Designing a minibinder against PhnG

The target is PhnG from Bacillaceae, a protein of the C-P lyase system that bacteria use to break down phosphonates. Its site combines a beta sheet, which offers nonpolar side chains and an edge for backbone hydrogen bonds, with neighbouring helices rich in charged residues.

Target sequence: MKKARLTKILIEAERNVLSQYAGQIEKVAKVKVEAPPTTGLVMTKTRDSVSQTPFYLGEVLVTECTVSIDGMFGMGVIMGDDFERSYQLAVIDAAYNAGLPLTSSWEDELVQVEKDNNNRKLQEWAKLAQTRVHFDTMEDYNDKS

Starting binder, 63 residues: RRRIRARAVAVGDDADDARRRRALRNSALAQLRAIGEQLLRRMDGDDDDVELELEFPFAPRRQ

Backbone model:
């Protein structure tokens, strides 16, 4: 599985997925905390598609953690103030970078997690669309009488 | 394709750690890309309009 696909699956996964995988790694490897979880900012820039001039869109709060397994570094960067997920992602990342055999056993399960992530995103989109329709409809009916 | 630019701030040129540094940089780029995708999903993003730059808490402050 490519690293970009794996990373997206893990970052979008429900909380229990990272805790389960990080827990499995901790049972078979010694994890050294190189930089404990702490908050930071990721600056975002966009370009106006007409002018092509970049400008700040804003800053995004993230939590960042760095660990090592067998001398291989791993990091976890999570949106929001989420120290636990940042640490767990760092542990999983270090395990992959170190080539721990345990990580190869997760492939089929991660494909299912990917499917679950995608379904959850579709359900969230459907709820937002339904909420918007209900809000507009109630406002119109109340006003019209 | 190049919706998201990521920059990892890594300190030092430790030749013994070249393999480790490359792995960490690849992790940072993948994670910044995933964060950028989350941000674009919340808005009608243009593929060419988003550029992310990660600033680690260990970046040295100017003295």
């Amino acid at each position: 599985m490519k690293k970009a696909r794996l990373t997206k699956i893990l970052i979008e996964a429900e909380r229990n997925v990272l805790s389960q995988y990080a827990g499995q790694i901790e049972k078979v490897a010694k994890v050294k905390v190189e930089a404990p979880p702490t908050t930071g900012l990721v600056m975002t820039k966009t370009r106006d598609s007409v002018s092509q001039t970049p400008f700040y869109l804003g800053e995004v709060l993230v939590t960042e953690c760095t660990v090592s397994i067998d001398g291989m570094f791993g990091m976890g960067v999570i949106m929001g103030d989420d120290f636990e997920r940042s640490y767990q992602l760092a542990v999983i990342d270090a395990a992959y970078n170190a080539g721990l055999p345990l990580t190869s056993s997760w492939e089929d399960e991660l494909v299912q997690v990917e499917k679950d992530n995608n379904n959850r995103k579709l359900q969230e989109w459907a709820k937002l669309a339904q909420t918007r329709v209900h809000f507009d409809t109630m406002e119109d009916y109340n006003d019209k009488s | 394709r190049r919706r998201i630019r990521a920059r990892a701030v890594a300190v030092g040129d430790d030749a013994d750690d070249a393999r480790r540094r490359r792995a960490l940089r690849n992790s940072a780029l993948a994670q910044l890309r995933a964060i950028g995708e989350q941000l674009l999903r919340r808005m009608d993003g243009d593929d060419d309009d988003v550029e992310l730059e990660l600033e680690f808490p260990f970046a040295p402050r100017r003295q």

The binder begins with its helix lying across the site and its second strand paired with the target's sheet edge. Every structure and outcome here is computed, and nothing has been measured. Each variant is built on the best design so far and compared with it.

Q: Do Arg20 to Ile, Ala30 to Leu and Phe56 to Tyr undermine what the starting binder does well?

A: No, they are predicted to build on it. Ile20 trades arginine's contacts with target Gly71 and Met72 for packing on Phe73. Leu30 reaches target Lys3 and Ala4 as well as Thr7, which alanine already touched. Tyr56 keeps the ring against target Glu64 and Met75, adds Val77, and can now hydrogen-bond to Glu64 through its hydroxyl. Any of these could contribute, and all three carry forward.

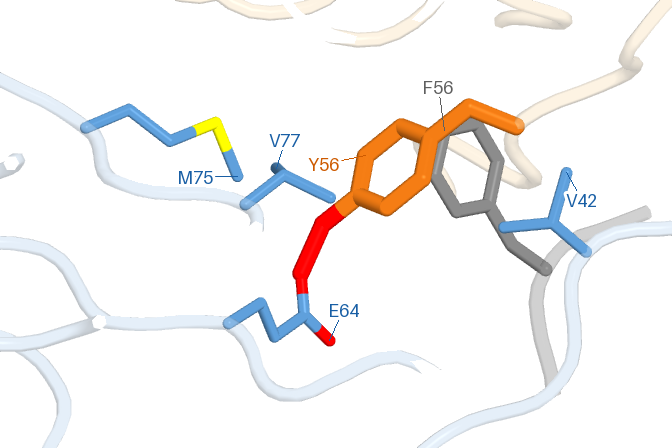
Phe56 to Tyr beside target Val42, Glu64, Met75 and Val77, with the old side chain gray, the new one orange and target residues blue. In every panel, a dashed line is a polar contact in that particular model; the description keeps to bonds found in a majority of the models.

Q: If a variant with Arg42 to Lys, Leu52 to Tyr and Glu53 to Asp were made, would it lose grip?

A: Yes, its predicted grip loosens. Position 42 has no steady contact either way, and Tyr52 only grazes target Lys45. Asp53 forms a salt bridge to Lys45 but loses glutamate's backbone hydrogen bond there. As the binder shifts, its Glu51 and Glu55 lose their backbone bonds too, so frayed strand pairing is a likely cost.

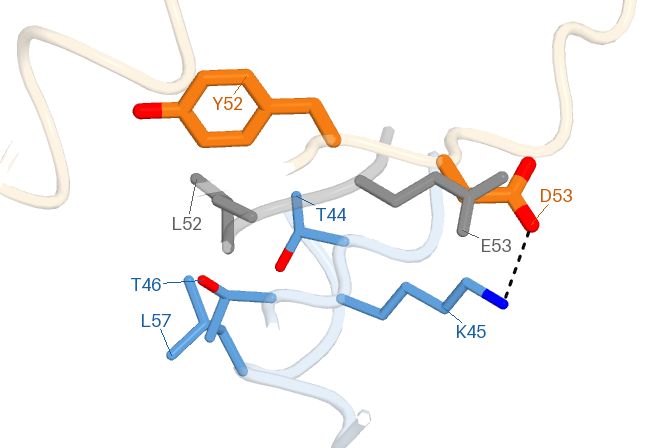
Glu53 to Asp and Leu52 to Tyr near target Thr44, Lys45, Thr46 and Leu57.

Q: Would Gln38 to Arg, Asp48 to Asn and Glu53 to Gln hurt how this binder sticks?

A: Yes, they are predicted to hurt. Arg38 gains a salt bridge to target Glu124, but binder Arg41 loses its own, and position 48 stays out of contact. Gln53 bonds to the backbone of target Met43 instead of Lys45, while binder Glu51 loses its backbone bond to Arg47. The strand appears to have slipped along its partner.

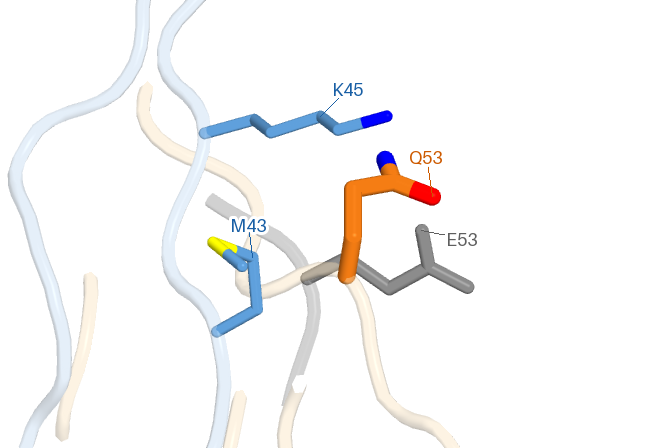
Glu53 to Gln beside target Met43 and Lys45.

Q: Is the pair Ser27 to Gln and Glu53 to Asp affinity-enhancing, affinity-reducing or affinity-neutral?

A: Affinity-reducing, by prediction. Ser27 hydrogen-bonds to target Lys3 and Asp93. The longer glutamine bonds to Lys3 and Thr7 but merely rests against Asp93. Asp53 keeps the backbone bond to target Lys45, and binder Tyr56 loses contact with Met75. Serine may fit its partners better, though its effect is not isolated.

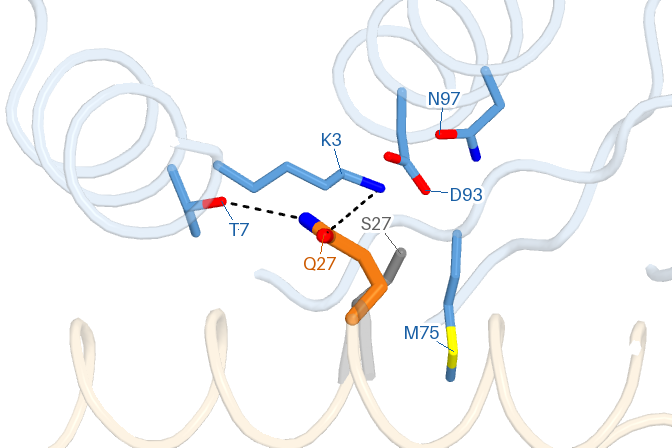
Ser27 to Gln among target Lys3, Thr7, Met75, Asp93 and Asn97.

Q: If Asp44 to Gln, Val50 to Ile and Leu54 to Glu were adopted, would they be worth keeping?

A: No, predicted binding declines. Position 44 still only brushes target Arg132, and Ile50 gains packing on Thr46 and Leu57. But Leu54 sat against target Val42 and Thr44, and Glu54 holds neither, plausibly because a charge suits that patch poorly. The strand also shifts and changes backbone partners.

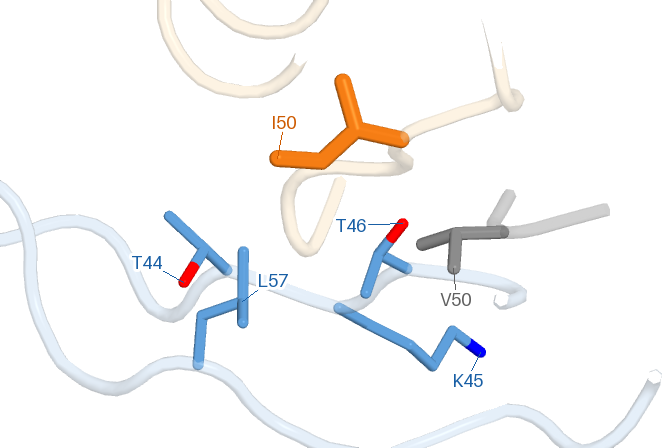
Val50 to Ile near target Thr44, Lys45, Thr46 and Leu57.

Q: Do Asp48 to Leu, Val50 to Gln and Glu55 to Lys undermine the best design so far?

A: Yes, they are predicted to undermine it, and the binder cannot be placed reliably. Asp48 and Val50 had little contact to lose. Glu55 paired with the backbone of target Met43 and formed a salt bridge to Lys45, so a lysine here may bring repulsion where there was attraction.

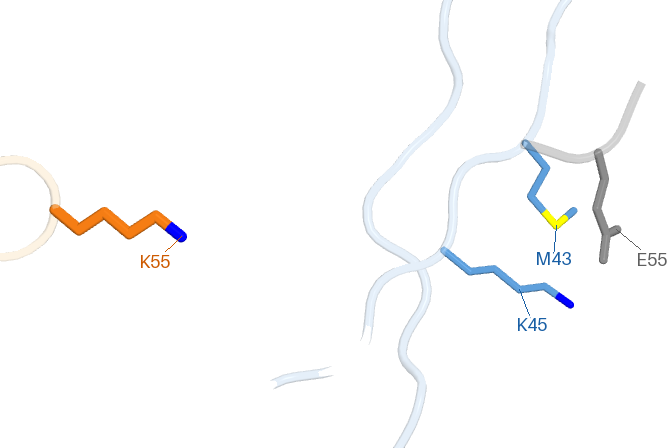
Glu55 to Lys beside target Met43 and Lys45, with the variant laid onto the earlier pose.

Q: Would a variant with Gln31 to Asn, Leu54 to Phe and Glu55 to Leu lose grip?

A: Yes, its grip is expected to loosen, and its placement becomes uncertain. Gln31 lay against target Thr7, Ile11, Gly76 and Leu89 while hydrogen-bonding to the backbone of Met75 and Val77. Asparagine, one carbon shorter, may not reach. Phe54 could also crowd target Val42, and Leu55 cannot form the salt bridge to Lys45.

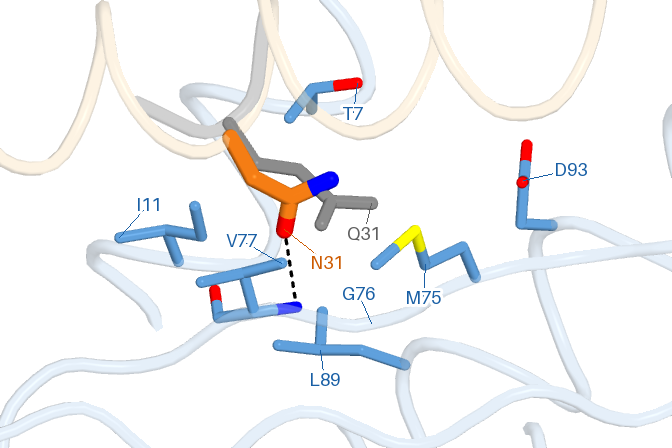
Gln31 to Asn among target Thr7, Ile11, Met75, Val77 and Leu89.

Q: Would Ser27 to Arg, Arg41 to Asp and Glu51 to Asp hurt binding?

A: Yes, they are predicted to hurt badly, leaving no dependable binding position. Arg27 puts a long, positive side chain where serine bonded to target Lys3 and Asp93, and may not fit. Asp41 gives up arginine's salt bridge to target Glu124. Asp51 keeps the charge that paired with target Arg47, making it the mildest change chemically.

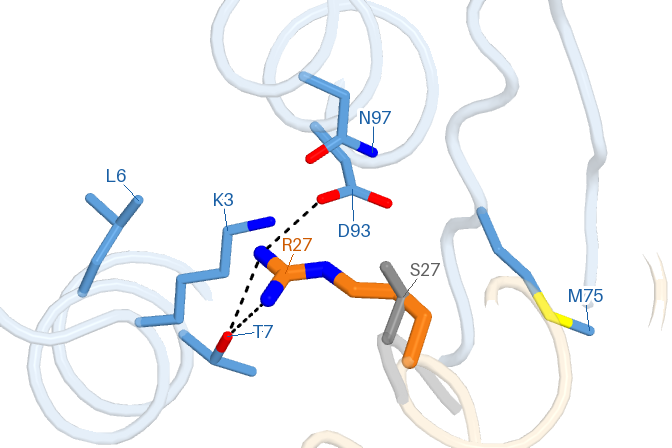
Ser27 to Arg among target Lys3, Thr7, Met75, Asp93 and Asn97.

Q: Is the pair Leu24 to Phe and Glu55 to Asn affinity-enhancing, affinity-reducing or affinity-neutral?

A: It is predicted to be affinity-reducing. Phe24 touches the same target residues as leucine, Thr66, Phe73, Gly74 and Met75, so its bulk finds no new partner. Asn55 keeps the backbone bond to target Met43 but loses the salt bridge to Lys45. Binder Arg41 also parts from target Glu124, and these lost charge pairs may contribute.

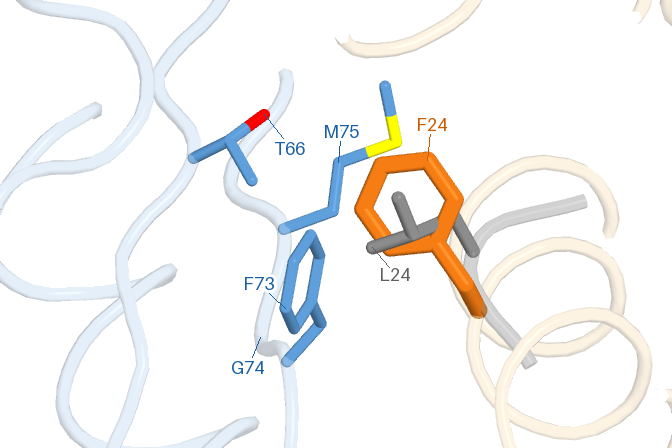
Leu24 to Phe against target Thr66, Phe73, Gly74 and Met75.

Q: If Gln38 to Met and Gly45 to Pro were adopted, would they be worth keeping?

A: Yes, predicted binding improves, and both carry forward. Met38 lightly touches target Ile11 and Met79, as glutamine did, but no longer Glu12. Pro45 rests against target Arg132, where glycine had no steady contact, and the binder shifts. These modest contacts explain little, although methionine suits nonpolar neighbours and proline may stiffen the loop.

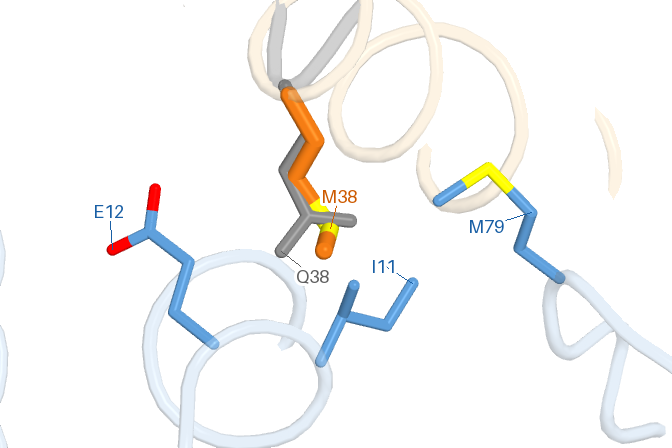
Gln38 to Met near target Ile11, Glu12 and Met79.

Q: Do Gln31 to Asp, Phe58 to Met and Arg61 to Tyr undermine the best design so far?

A: Yes, severely in the prediction, which finds no reliable placement. Phe58 only grazed target Glu64, and Arg61 had no steady partner. Suspicion therefore falls on Asp31, which is shorter, charged, and unable to donate glutamine's side-chain hydrogen bonds to the target backbone.

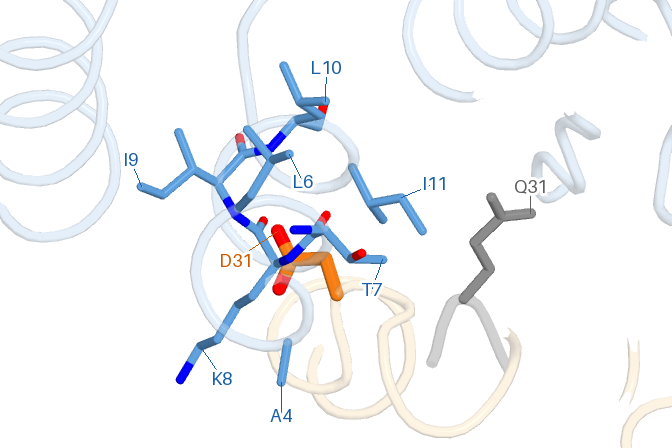
Gln31 to Asp near target Ala4, Thr7, Lys8 and Ile11, with the variant laid onto the earlier pose.

Q: Would a variant with Leu32 to Phe, Glu51 to Lys and Glu53 to Ser lose grip?

A: Yes, its predicted grip loosens sharply, and no convincing complex forms. The two glutamates paired with the backbone of target Arg47 and Lys45. Removing both acids and adding a lysine probably sits badly beside that positive edge. Phe32 may also be too large for leucine's place against target Val42.

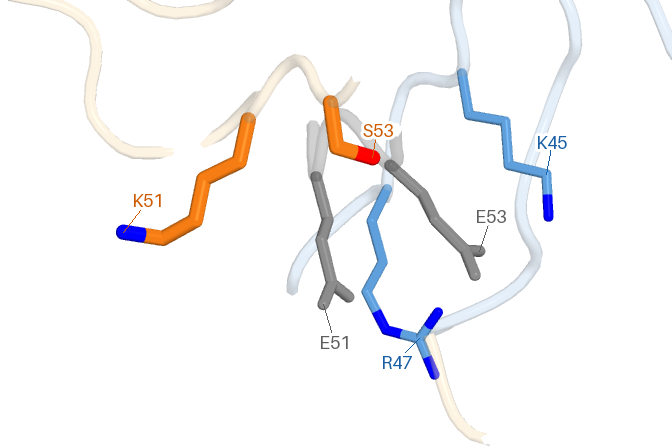
Glu53 to Ser and Glu51 to Lys beside target Lys45 and Arg47.

Q: Would Ser27 to Tyr, Arg41 to Asn and Leu54 to Ser hurt how the binder sticks?

A: Yes, they are predicted to hurt greatly, and the binder's position is again unresolved. Tyrosine has a hydroxyl, but its ring probably holds it too far out to copy serine's bonds to target Lys3 and Asp93. Ser54 offers little to cover target Val42 and Thr44, and Asn41 replaces a side chain that lay along Lys121.

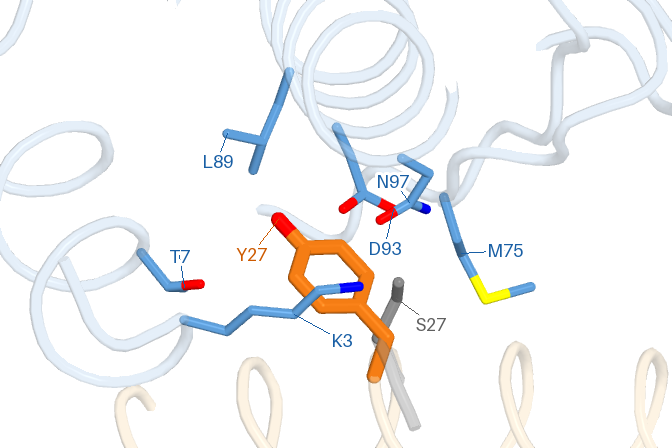
Ser27 to Tyr among target Lys3, Thr7, Met75, Leu89, Asp93 and Asn97.

Q: Is the pair Ala23 to Gln and Gln31 to Asp affinity-enhancing, affinity-reducing or affinity-neutral?

A: Strongly affinity-reducing, by prediction, with no trustworthy placement. Ala23 had no steady target contact, so Asp31 is the likelier cause. Both variants carrying it fare very poorly, which fits a charge being unwelcome beside target Ile11, Leu89 and the backbone of Met75 and Val77.

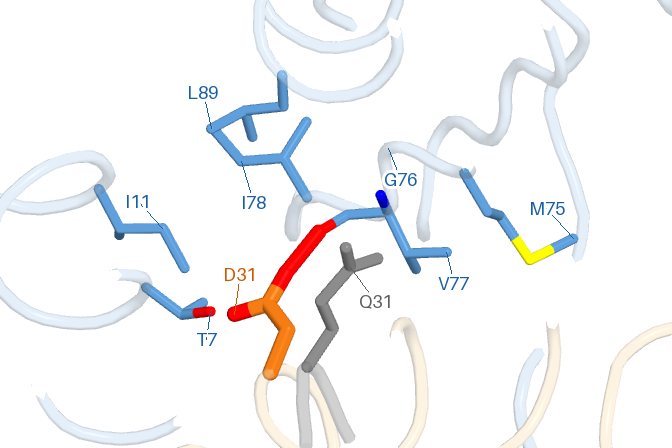
Gln31 to Asp among target Thr7, Ile11, Met75, Val77 and Leu89.

Q: If Ile4 to Val, Glu51 to Asp and Phe58 to Ile were adopted, would they be worth keeping?

A: Yes, predicted binding improves, and all three carry forward. Position 4 stays out of contact. Asp51 keeps the backbone bond to target Arg47 and adds packing and a salt bridge, so it need not be to blame for its earlier variant's decline. Where Phe58 scarcely reached the target, Ile58 bonds to the backbone of Leu41 and nestles against Leu41, Val42, Met43 and Glu59. Beta-branched residues favor extended backbones, which may help lengthen the pairing.

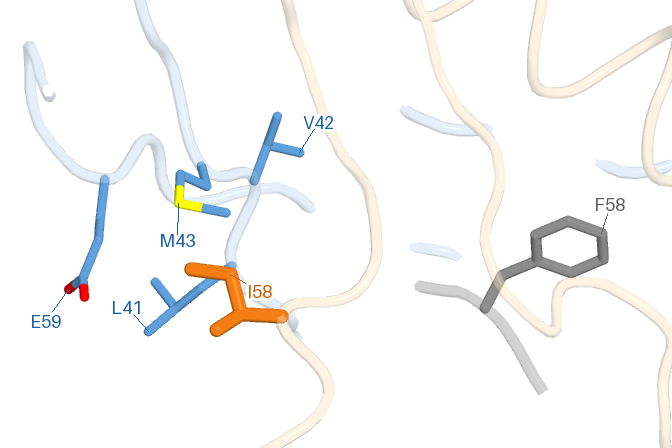
Phe58 to Ile against target Leu41, Val42, Met43 and Glu59.

Q: Do Gln31 to Met, Glu55 to Thr and Ile58 to Met undermine the best design so far?

A: Yes, they are predicted to undermine it severely. Met31 touches more of the target than glutamine did, but loses the hydrogen bonds to the backbone of Met75 and Val77. Thr55 keeps the backbone bond to target Met43 without packing on it, and Met58 loses all of isoleucine's steady contacts. Extra packing apparently cannot make up for these losses.

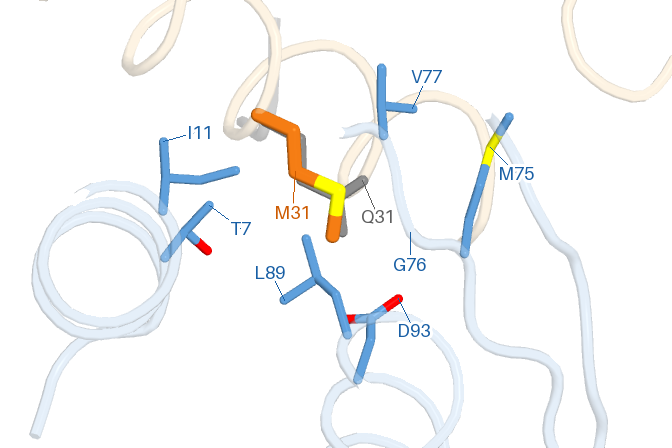
Gln31 to Met among target Thr7, Ile11, Met75, Val77, Leu89 and Asp93.

The best design overall is the variant that adds Val4, Asp51 and Ile58 to the earlier Ile20, Leu30, Tyr56, Met38 and Pro45. Its interface is modelled with confidence, and it is predicted to bind far better than the start.

Final sequence: RRRVRARAVAVGDDADDARIRRALRNSALLQLRAIGEMLLRRMDPDDDDVDLELEYPIAPRRQ

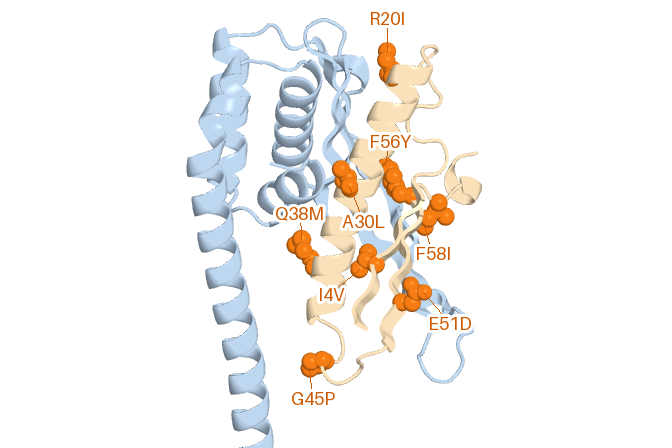
The final complex, with the target pale blue, the binder pale orange and side chains that differ from the start as orange spheres.

What does this target want? Substitutions always came in groups, so each preference is an inference. On the binder's helix, the predictions favor Gln31, with the length and amide to bond to the backbone of target Met75 and Val77, and a small Ser27 between target Lys3 and Asp93. Around these they favor nonpolar side chains: Ile20 and Leu24 on target Phe73, Leu30 on Thr7, Leu32 on Val42, and Ile35, Met38 and Leu39 near Met79.

Along the binder's strand, they favor continuous backbone pairing from Asp51, Glu53, Glu55 and Ile58 to target Arg47, Lys45, Met43 and Leu41, with acidic side chains at the first three. Binder Leu54 covers target Val42, and Tyr56 combines packing with a hydrogen bond to Glu64.

The predictions argue against replacing the binder's Gln31, enlarging Ser27, putting lysine beside the target's positive edge, making position 54 polar, or accepting a new side-chain contact at the price of strand pairing.